# Refining an antibody Fv against a DUF7660 domain-containing protein

The starting design is an antibody Fv that sits across helices and loops of a DUF7660 domain-containing protein from Actinomycetota. All structures and binding outcomes here are a model's predictions, and none was measured experimentally.

Target sequence: MNMIESARRVTDRESLVEFVREMRDDLNSGDGSWENPTLERFLDALAAWCSESSAAEVVAPSWTLVAEMLGAASLYE

Starting design: VH: EVQLVESGGGLVQPGGSLRLSCAASGFTFSDYAMSWVRQAPGKGLEWVSVISYSGYTNYADSVKGRFTISRHNSKNTLYLQMNSLRAEDTAVYYCARGPSRRMVWGQGTTVTVSS VL: DIVMTQSPSFLSASVGDRVTITCRASQGILSGFLAWYQQKPGKAPKLLIYAASRLQSGVPSRFSGSGSGTEFTLTISSLQPEDFATYYCQQLGSNNIITFGQGTKLEIK

A model of the two together, with the target as the first chain:
């Protein structure tokens, strides 16, 4: 799964739900490509991304921004 | 202090093999993805391979099927097995901690593939 | 795969000049995965900027980064003698692929 490309296609509530399910399925595929496959590592990465990303300057996140944050957390070290 | 020290470079004939090692210290090696990046003389940086903390591997197309990345977590060591070497594989090979938003690099080891 | 193209590939400048180096991605990328490295001859690359705009500890404040989407810039506000080097942008792509720009060699005029 191309995580970041898939996140960028998210535009609404329904596509976000589908994206998160695809993320779960990707994690469960067992290929091991996630850098942050445990809850602790994922949450740490999400916090770091939100703290360090310039896109976090927006007042209210779009559906796309939320998907991007979640997708990035799978890889961001 | 994070340190990465490469070894195993040298002169080898085309078609030969070489195994590079990278000794890591100053961090919990098993928690990090590791990469090899190379630089041919006078040329730019070229990513070669990655191994994730969970063992996922990937390779640049130019080395697929010829090079194998591996790690031994209890020895804090990263490896690159290079087979079927070609003249265009001549480069300085860097061990790097990453992919990461802040990669850390070793000093490099030189591989020369020449008759 | 995403191709990172730097411009210019070669730049001649004087001490005190303001220098801008551009990195263009063939597809949109997330700025958090964009970094800039400096490399001097015979040395390993040194991290300057991570997450497109974040200054690495110990790097002088004359270095700055910006950009999003497909276009990113590294700026040196007042060039110093120690800044003559080759500069690379780098991004993390899908499947843990790391991609570098081809490099920008900055030389003294």
């Amino acid at each position: 799964m191309n995580m970041i490309e898939s996140a960028r296609r998210v535009t609404d509530r329904e596509s976000l739900v589908e994206f998160v399910r695809e993320m779960r399925d990707d994690l469960n595929s067992g290929d091991g490509s996630w850098e942050n496959p445990t809850l602790e590592r994922f949450l740490d990465a999400l916090a770091a991304w939100c703290s360090e990303s310039s896109a976090a300057e927006v007042v209210a996140p779009s559906w796309t921004l939320v998907a991007e944050m979640l997708g990035a957390a799978s890889l961001y070290e | 202090e994070v340190q990465l020290v490469e070894s195993g470079g040298g002169l080898v004939q085309p078609g030969g093999s070489l195994r590079l090692s990278c000794a890591a210290s100053g961090f919990t090696f098993s928690d990090y993805a590791m990469s090899w990046v190379r630089q041919a003389p006078g040329k730019g940086l070229e990513w070669v391979s990655v191994i994730s903390y969970s063992g996922y591997t990937n390779y640049a197309d130019s080395v697929k099927g010829r090079f194998t990345i591996s790690r031994h977590n209890s020895k804090n060591t990263l490896y690159l097995q290079m087979n079927s070497l070609r003249a265009e594989d001549t480069a300085v090979y860097y061990c790097a901690r990453g992919p990461s938003r802040r990669m850390v690099w070793g000093q490099g080891t030189t591989v020369t593939v020449s008759s | 795969d995403i191709v990172m193209t730097q411009s210019p590939s070669f730049l001649s400048a004087s001490v005190g000049d303001r220098v801008t180096i551009t990195c263009r991605a063939s597809q949109g990328i997330l700025s958090g995965f964009l970094a800039w490295y400096q490399q001097k001859p015979g040395k390993a690359p040194k991290l300057l900027i991570y997450a497109a705009s974040r200054l690495q500890s110990g790097v002088p404040s004359r270095f700055s980064g910006s950009g999003s989407g497909t276009e990113f810039t590294l700026t040196i506000s007042s060039l110093q003698p120690e800044d003559f080097a080759t500069y690379y942008c780098q991004q993390l792509g899908s499947n843990n692929i790391i991609t570098f720009g081809q490099g920008t060699k900055l030389e003294i005029k």

Numbering is sequential along each chain. Antibody residues are marked VH or VL.

VL L30 and VL F33 cover a largely hydrophobic patch formed by target I4, W49, A72, L75 and Y76. VH Y53 rests against target E35, P37 and R41. VH R101 lies along target Y76 and E77 and forms a salt bridge with target E52.

Each variant is compared with the parent sequence, meaning the best design so far.

## 1. VH A33→V

VH A33→V ranks worse than the parent sequence. In CDR-H1, alanine only grazes target E35 and E77, whereas valine presses against E35. VL N96 loses its hydrogen bond to that glutamate and VH Y53 rearranges its contacts, so the branched side chain may crowd the site.

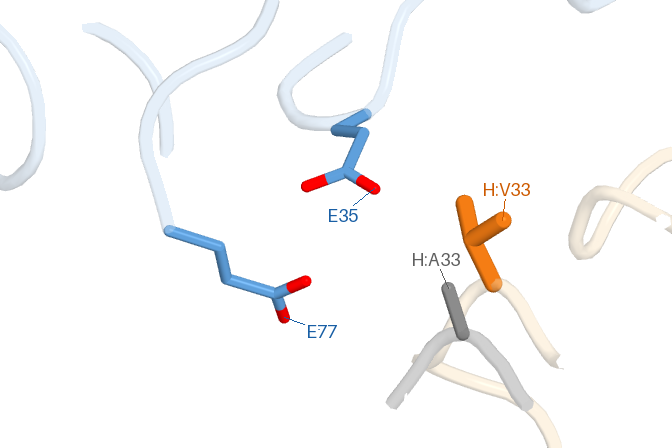
VH A33→V near target E35 and E77, with the old side chain gray, the new one orange and target residues blue. Dashes in these pictures mark polar contacts in a single prediction; some don't hold up in repeat predictions, and the text doesn't count them.

## 2. VL Y50→R/N95→K

VL Y50→R/N95→K is predicted to stabilize the complex. Both original residues make little contact. Now VL R50, in the framework, forms a salt bridge with target E52, while VL K95, in CDR-L3, pairs with target D31 and hydrogen-bonds to target S33. Charge complementarity is a plausible cause, though neither mutation is tested alone. Both carry forward.

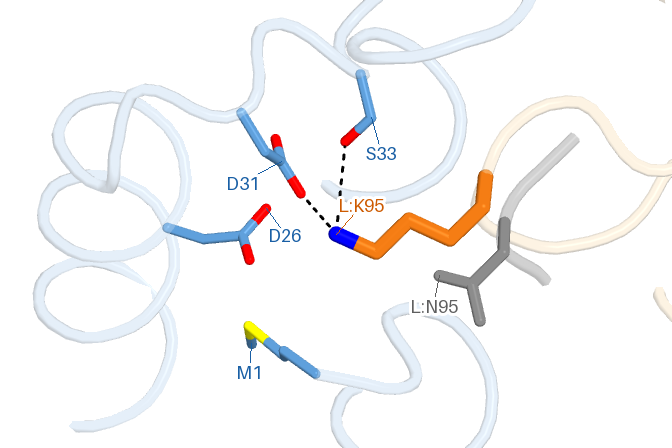
VL N95→K with target M1, D26, D31 and S33.

## 3. VH Y53→W and VL L30→T/S94→G

Predicted binding is far weaker with VH Y53→W and VL L30→T/S94→G. In the parent sequence, VH Y53 contacts target P37 and R41, VL L30 nestles against target I4, W49 and E68, and VL S94 is peripheral. The model cannot place this variant reliably, so its contacts are unknown. Reshaping two packed side chains may be the problem.

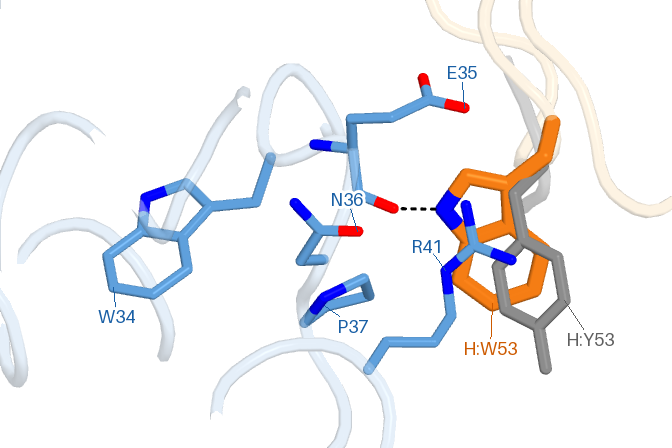
VH Y53→W beside target E35, P37 and R41.

## 4. VH D31→S/Y53→S and VL K95→G

Combining VH D31→S/Y53→S with VL K95→G is computed to be highly unfavorable. VH S31 keeps the backbone hydrogen bond to target R41. VH S53 hydrogen-bonds to target E35 but gives up the ring's packing against target P37 and R41, and VL G95 cannot form the salt bridge to target D31. Either loss could matter.

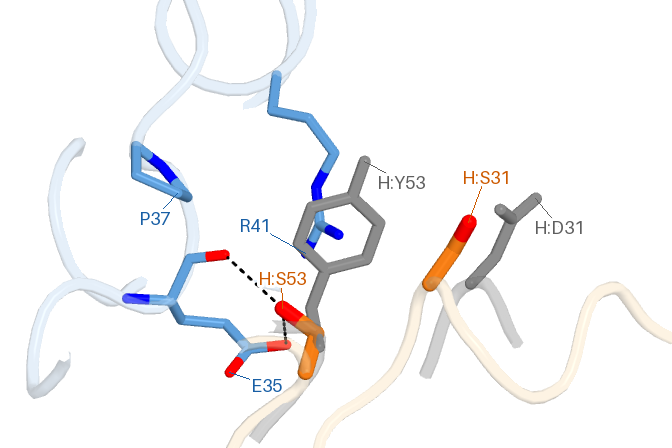
VH D31→S/Y53→S with target E35, P37 and R41.

## 5. VL G32→P/R50→Y

By the model, VL G32→P/R50→Y is less likely to bind. Proline in CDR-L1 fits against target W49 and Y76, which glycine hardly reaches, but restoring the tyrosine removes the salt bridge with target E52. The lost charge pair, a stiffer loop, or both may outweigh the added packing.

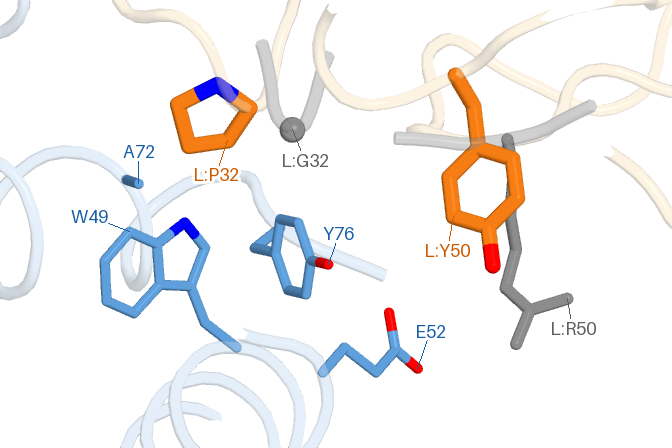
VL G32→P/R50→Y among target W49, E52, A72 and Y76.

## 6. VH Y32→M/Y53→D

VH Y32→M/Y53→D ranks far worse. No trustworthy bound structure emerges, leaving only the old contacts as a guide. VH Y32 contributes little there, whereas aspartate at VH 53 would remove a packed ring and put negative charge near target E35.

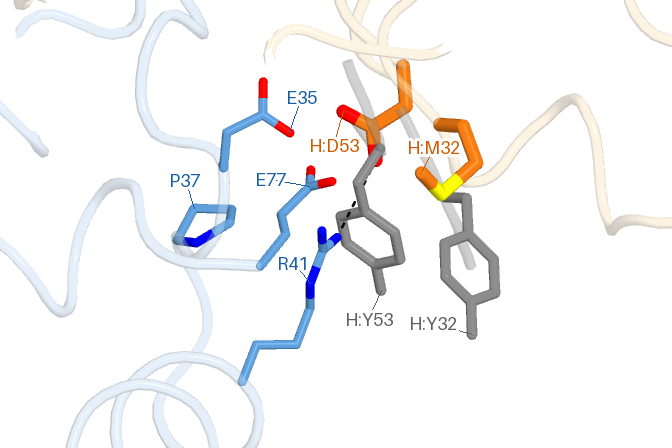
VH Y32→M/Y53→D near target E35, P37, R41 and E77.

## 7. VL S31→D

With VL S31→D, predicted binding is stronger. The CDR-L1 serine has no consistent partner, but aspartate hydrogen-bonds to target S53 and the backbone of target S54 and A55. A carboxylate readily accepts hydrogen bonds from hydroxyls and backbone amides, which probably explains the gain. This mutation joins the parent sequence.

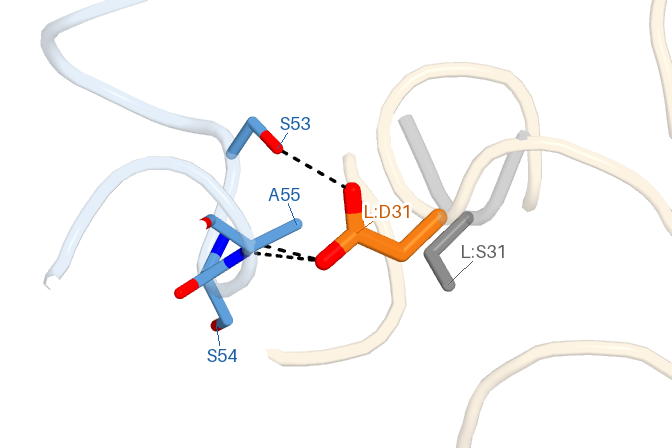
VL S31→D beside target S53, S54 and A55.

## 8. VH Y32→H

VH Y32→H leaves predicted binding essentially unchanged. Both rings merely skim target E35 and E77, suggesting that little depends on this CDR-H1 side chain. The parent sequence keeps its tyrosine.

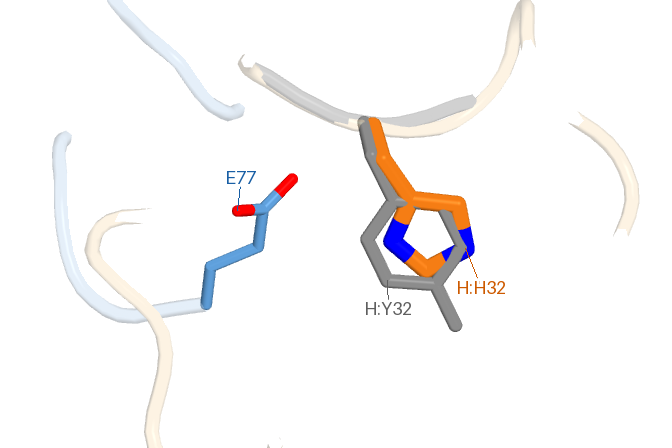
VH Y32→H next to target E77.

## 9. VL G28→L/G32→E

VL G28→L/G32→E is predicted to destabilize the complex greatly. VL L28 trades a backbone hydrogen bond with target R8 for packing. VL E32 extends beyond glycine's light contact to meet target W49 and hydrogen-bond to target S53. Meanwhile, VH loses hydrogen bonds to target E35 and E77, so added bulk in CDR-L1 may shift how the whole Fv sits.

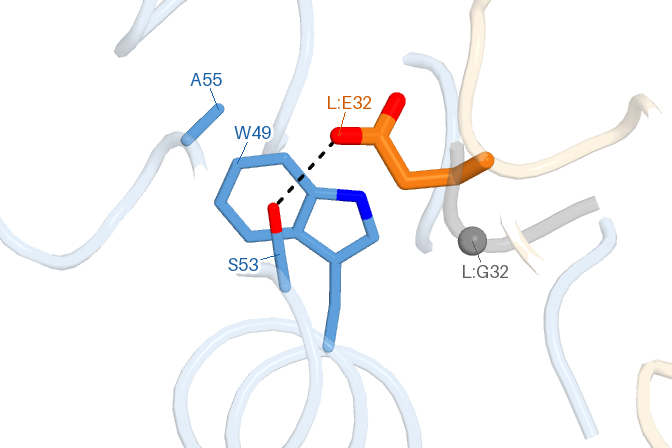
VL G32→E with target W49, S53 and A55.

## 10. VH Y32→F/S52→A/S100→A

VH Y32→F/S52→A/S100→A ranks about level with the parent sequence and is not kept. VH F32 stays peripheral, and VH A100 touches target E77 as serine did. VH A52 loses the hydrogen bond to the backbone of target G32, but VH S54 gains one, perhaps compensating.

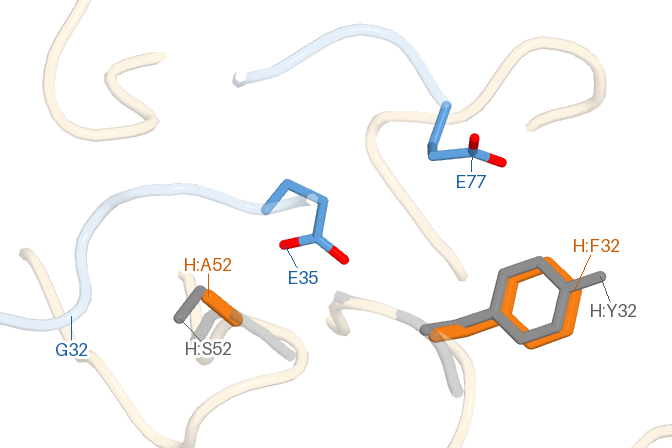
VH Y32→F/S52→A near target G32, E35 and E77.

## 11. VL G93→Y

The model finds VL G93→Y much less likely to bind. The CDR-L3 glycine only brushes target L75, while tyrosine hydrogen-bonds to target E5. However, VL L92 comes away from target L75, and VL D31 loses its bond to target A55. The large ring seems to gain its contact by disturbing others.

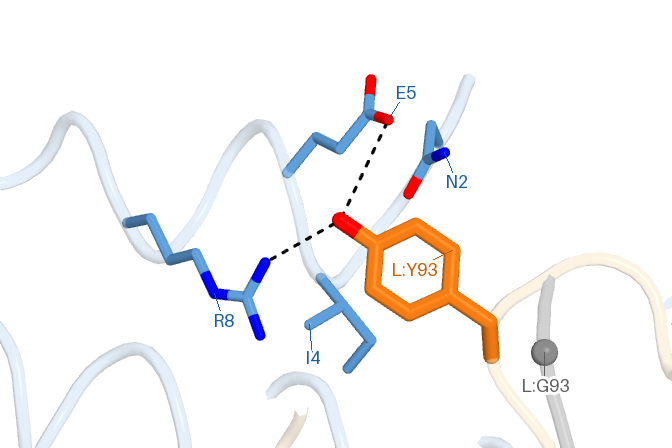
VL G93→Y among target N2, I4, E5 and R8.

## 12. VH Y53→F/R101→Y

Predicted binding becomes much weaker with VH Y53→F/R101→Y. VH F53 retains ring packing but loses the backbone hydrogen bond to target E35. VH Y101 still meets target Y76 but engages target E77 less fully. Removing a positive charge beside that acidic residue may be costly, although the two effects cannot be separated.

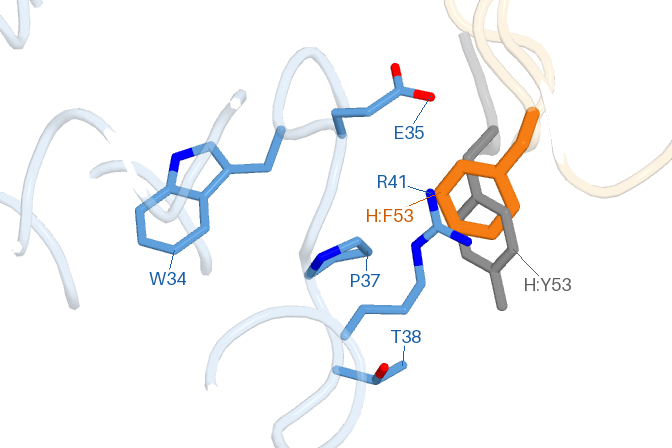
VH Y53→F beside target E35, P37 and R41.

## 13. VH Y32→N/P99→L and VL G28→Y

Together, VH Y32→N/P99→L and VL G28→Y are computed to be favorable. In CDR-H3, where proline made scant contact, VH L99 lies against target E35 and E77 and hydrogen-bonds to the latter through its backbone. Unlike proline, leucine has an amide hydrogen to donate, which may help. VH R102 also gains a salt bridge with target E77.

VL Y28 leans on target R8 in place of glycine's backbone bond, and VH N32 remains marginal. All three mutations carry forward, with their individual contributions unresolved.

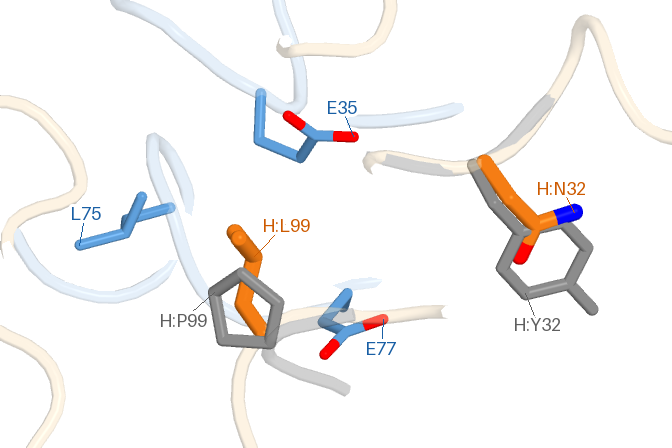
VH Y32→N/P99→L with target E35, L75 and E77.

## 14. VL L92→I

VL L92→I is computed to be roughly neutral. Both isomers make hydrophobic contact with target L75, so either shape apparently serves. Leucine stays.

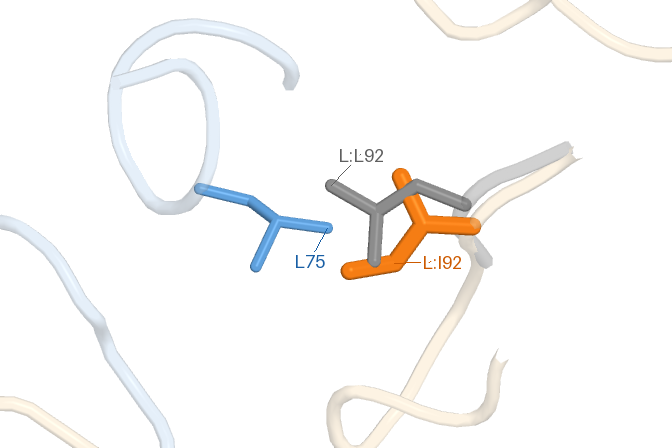
VL L92→I next to target L75.

## 15. VH S100→D and VL Y28→W

The variant carrying VH S100→D and VL Y28→W ranks worse. Tryptophan rests on target R8 as tyrosine did. Aspartate brings negative charge close to target E77, which serine scarcely touched, and the VH R102 salt bridge disappears. Repulsion is a likely explanation, though the larger ring may contribute.

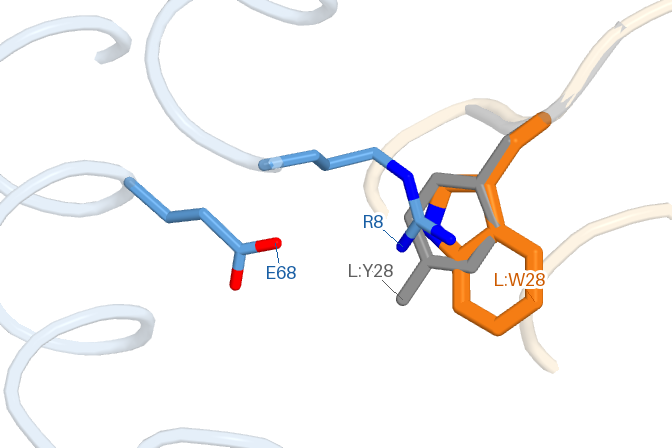
VL Y28→W near target R8 and E68.

## The final design and what the target favors

Variant 13 is the best overall, carrying VH Y32→N/P99→L and VL G28→Y/S31→D/Y50→R/N95→K. It ranks far better than the starting design, and its interface is predicted with confidence.

Final design: VH: EVQLVESGGGLVQPGGSLRLSCAASGFTFSDNAMSWVRQAPGKGLEWVSVISYSGYTNYADSVKGRFTISRHNSKNTLYLQMNSLRAEDTAVYYCARGLSRRMVWGQGTTVTVSS VL: DIVMTQSPSFLSASVGDRVTITCRASQYILDGFLAWYQQKPGKAPKLLIRAASRLQSGVPSRFSGSGSGTEFTLTISSLQPEDFATYYCQQLGSKNIITFGQGTKLEIK

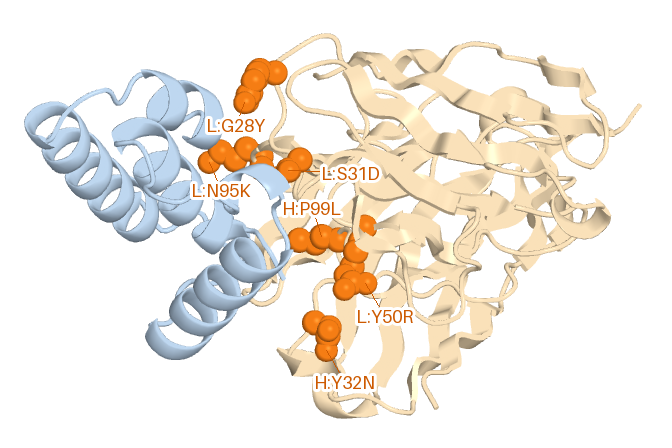
The final complex, with the target pale blue, the binder pale orange and side chains that differ from the start as orange spheres.

The predictions favor positive side chains facing the target's acids: VL R50 and VH R101 at target E52, VL K95 at target D31, and VH R102 at target E77. They also favor aspartate at VL 31, bonding to target S53 through A55, the only gain traced to a single mutation.

For packing, the preferred design keeps hydrophobic VL L30 and VL F33 around target W49, leucine or isoleucine at VL 92 against target L75, and VH L99 against target E35 and E77. It also keeps VH Y53 on target P37 and R41. Every variant replacing that tyrosine ranks far worse, although each carries other mutations. VH 32 accepts several side chains.

The predictions argue against negative charge beside target E77, removal of the basic residues, and extra bulk at VH A33, VL G93 and probably VL G32, even when that bulk makes a new contact.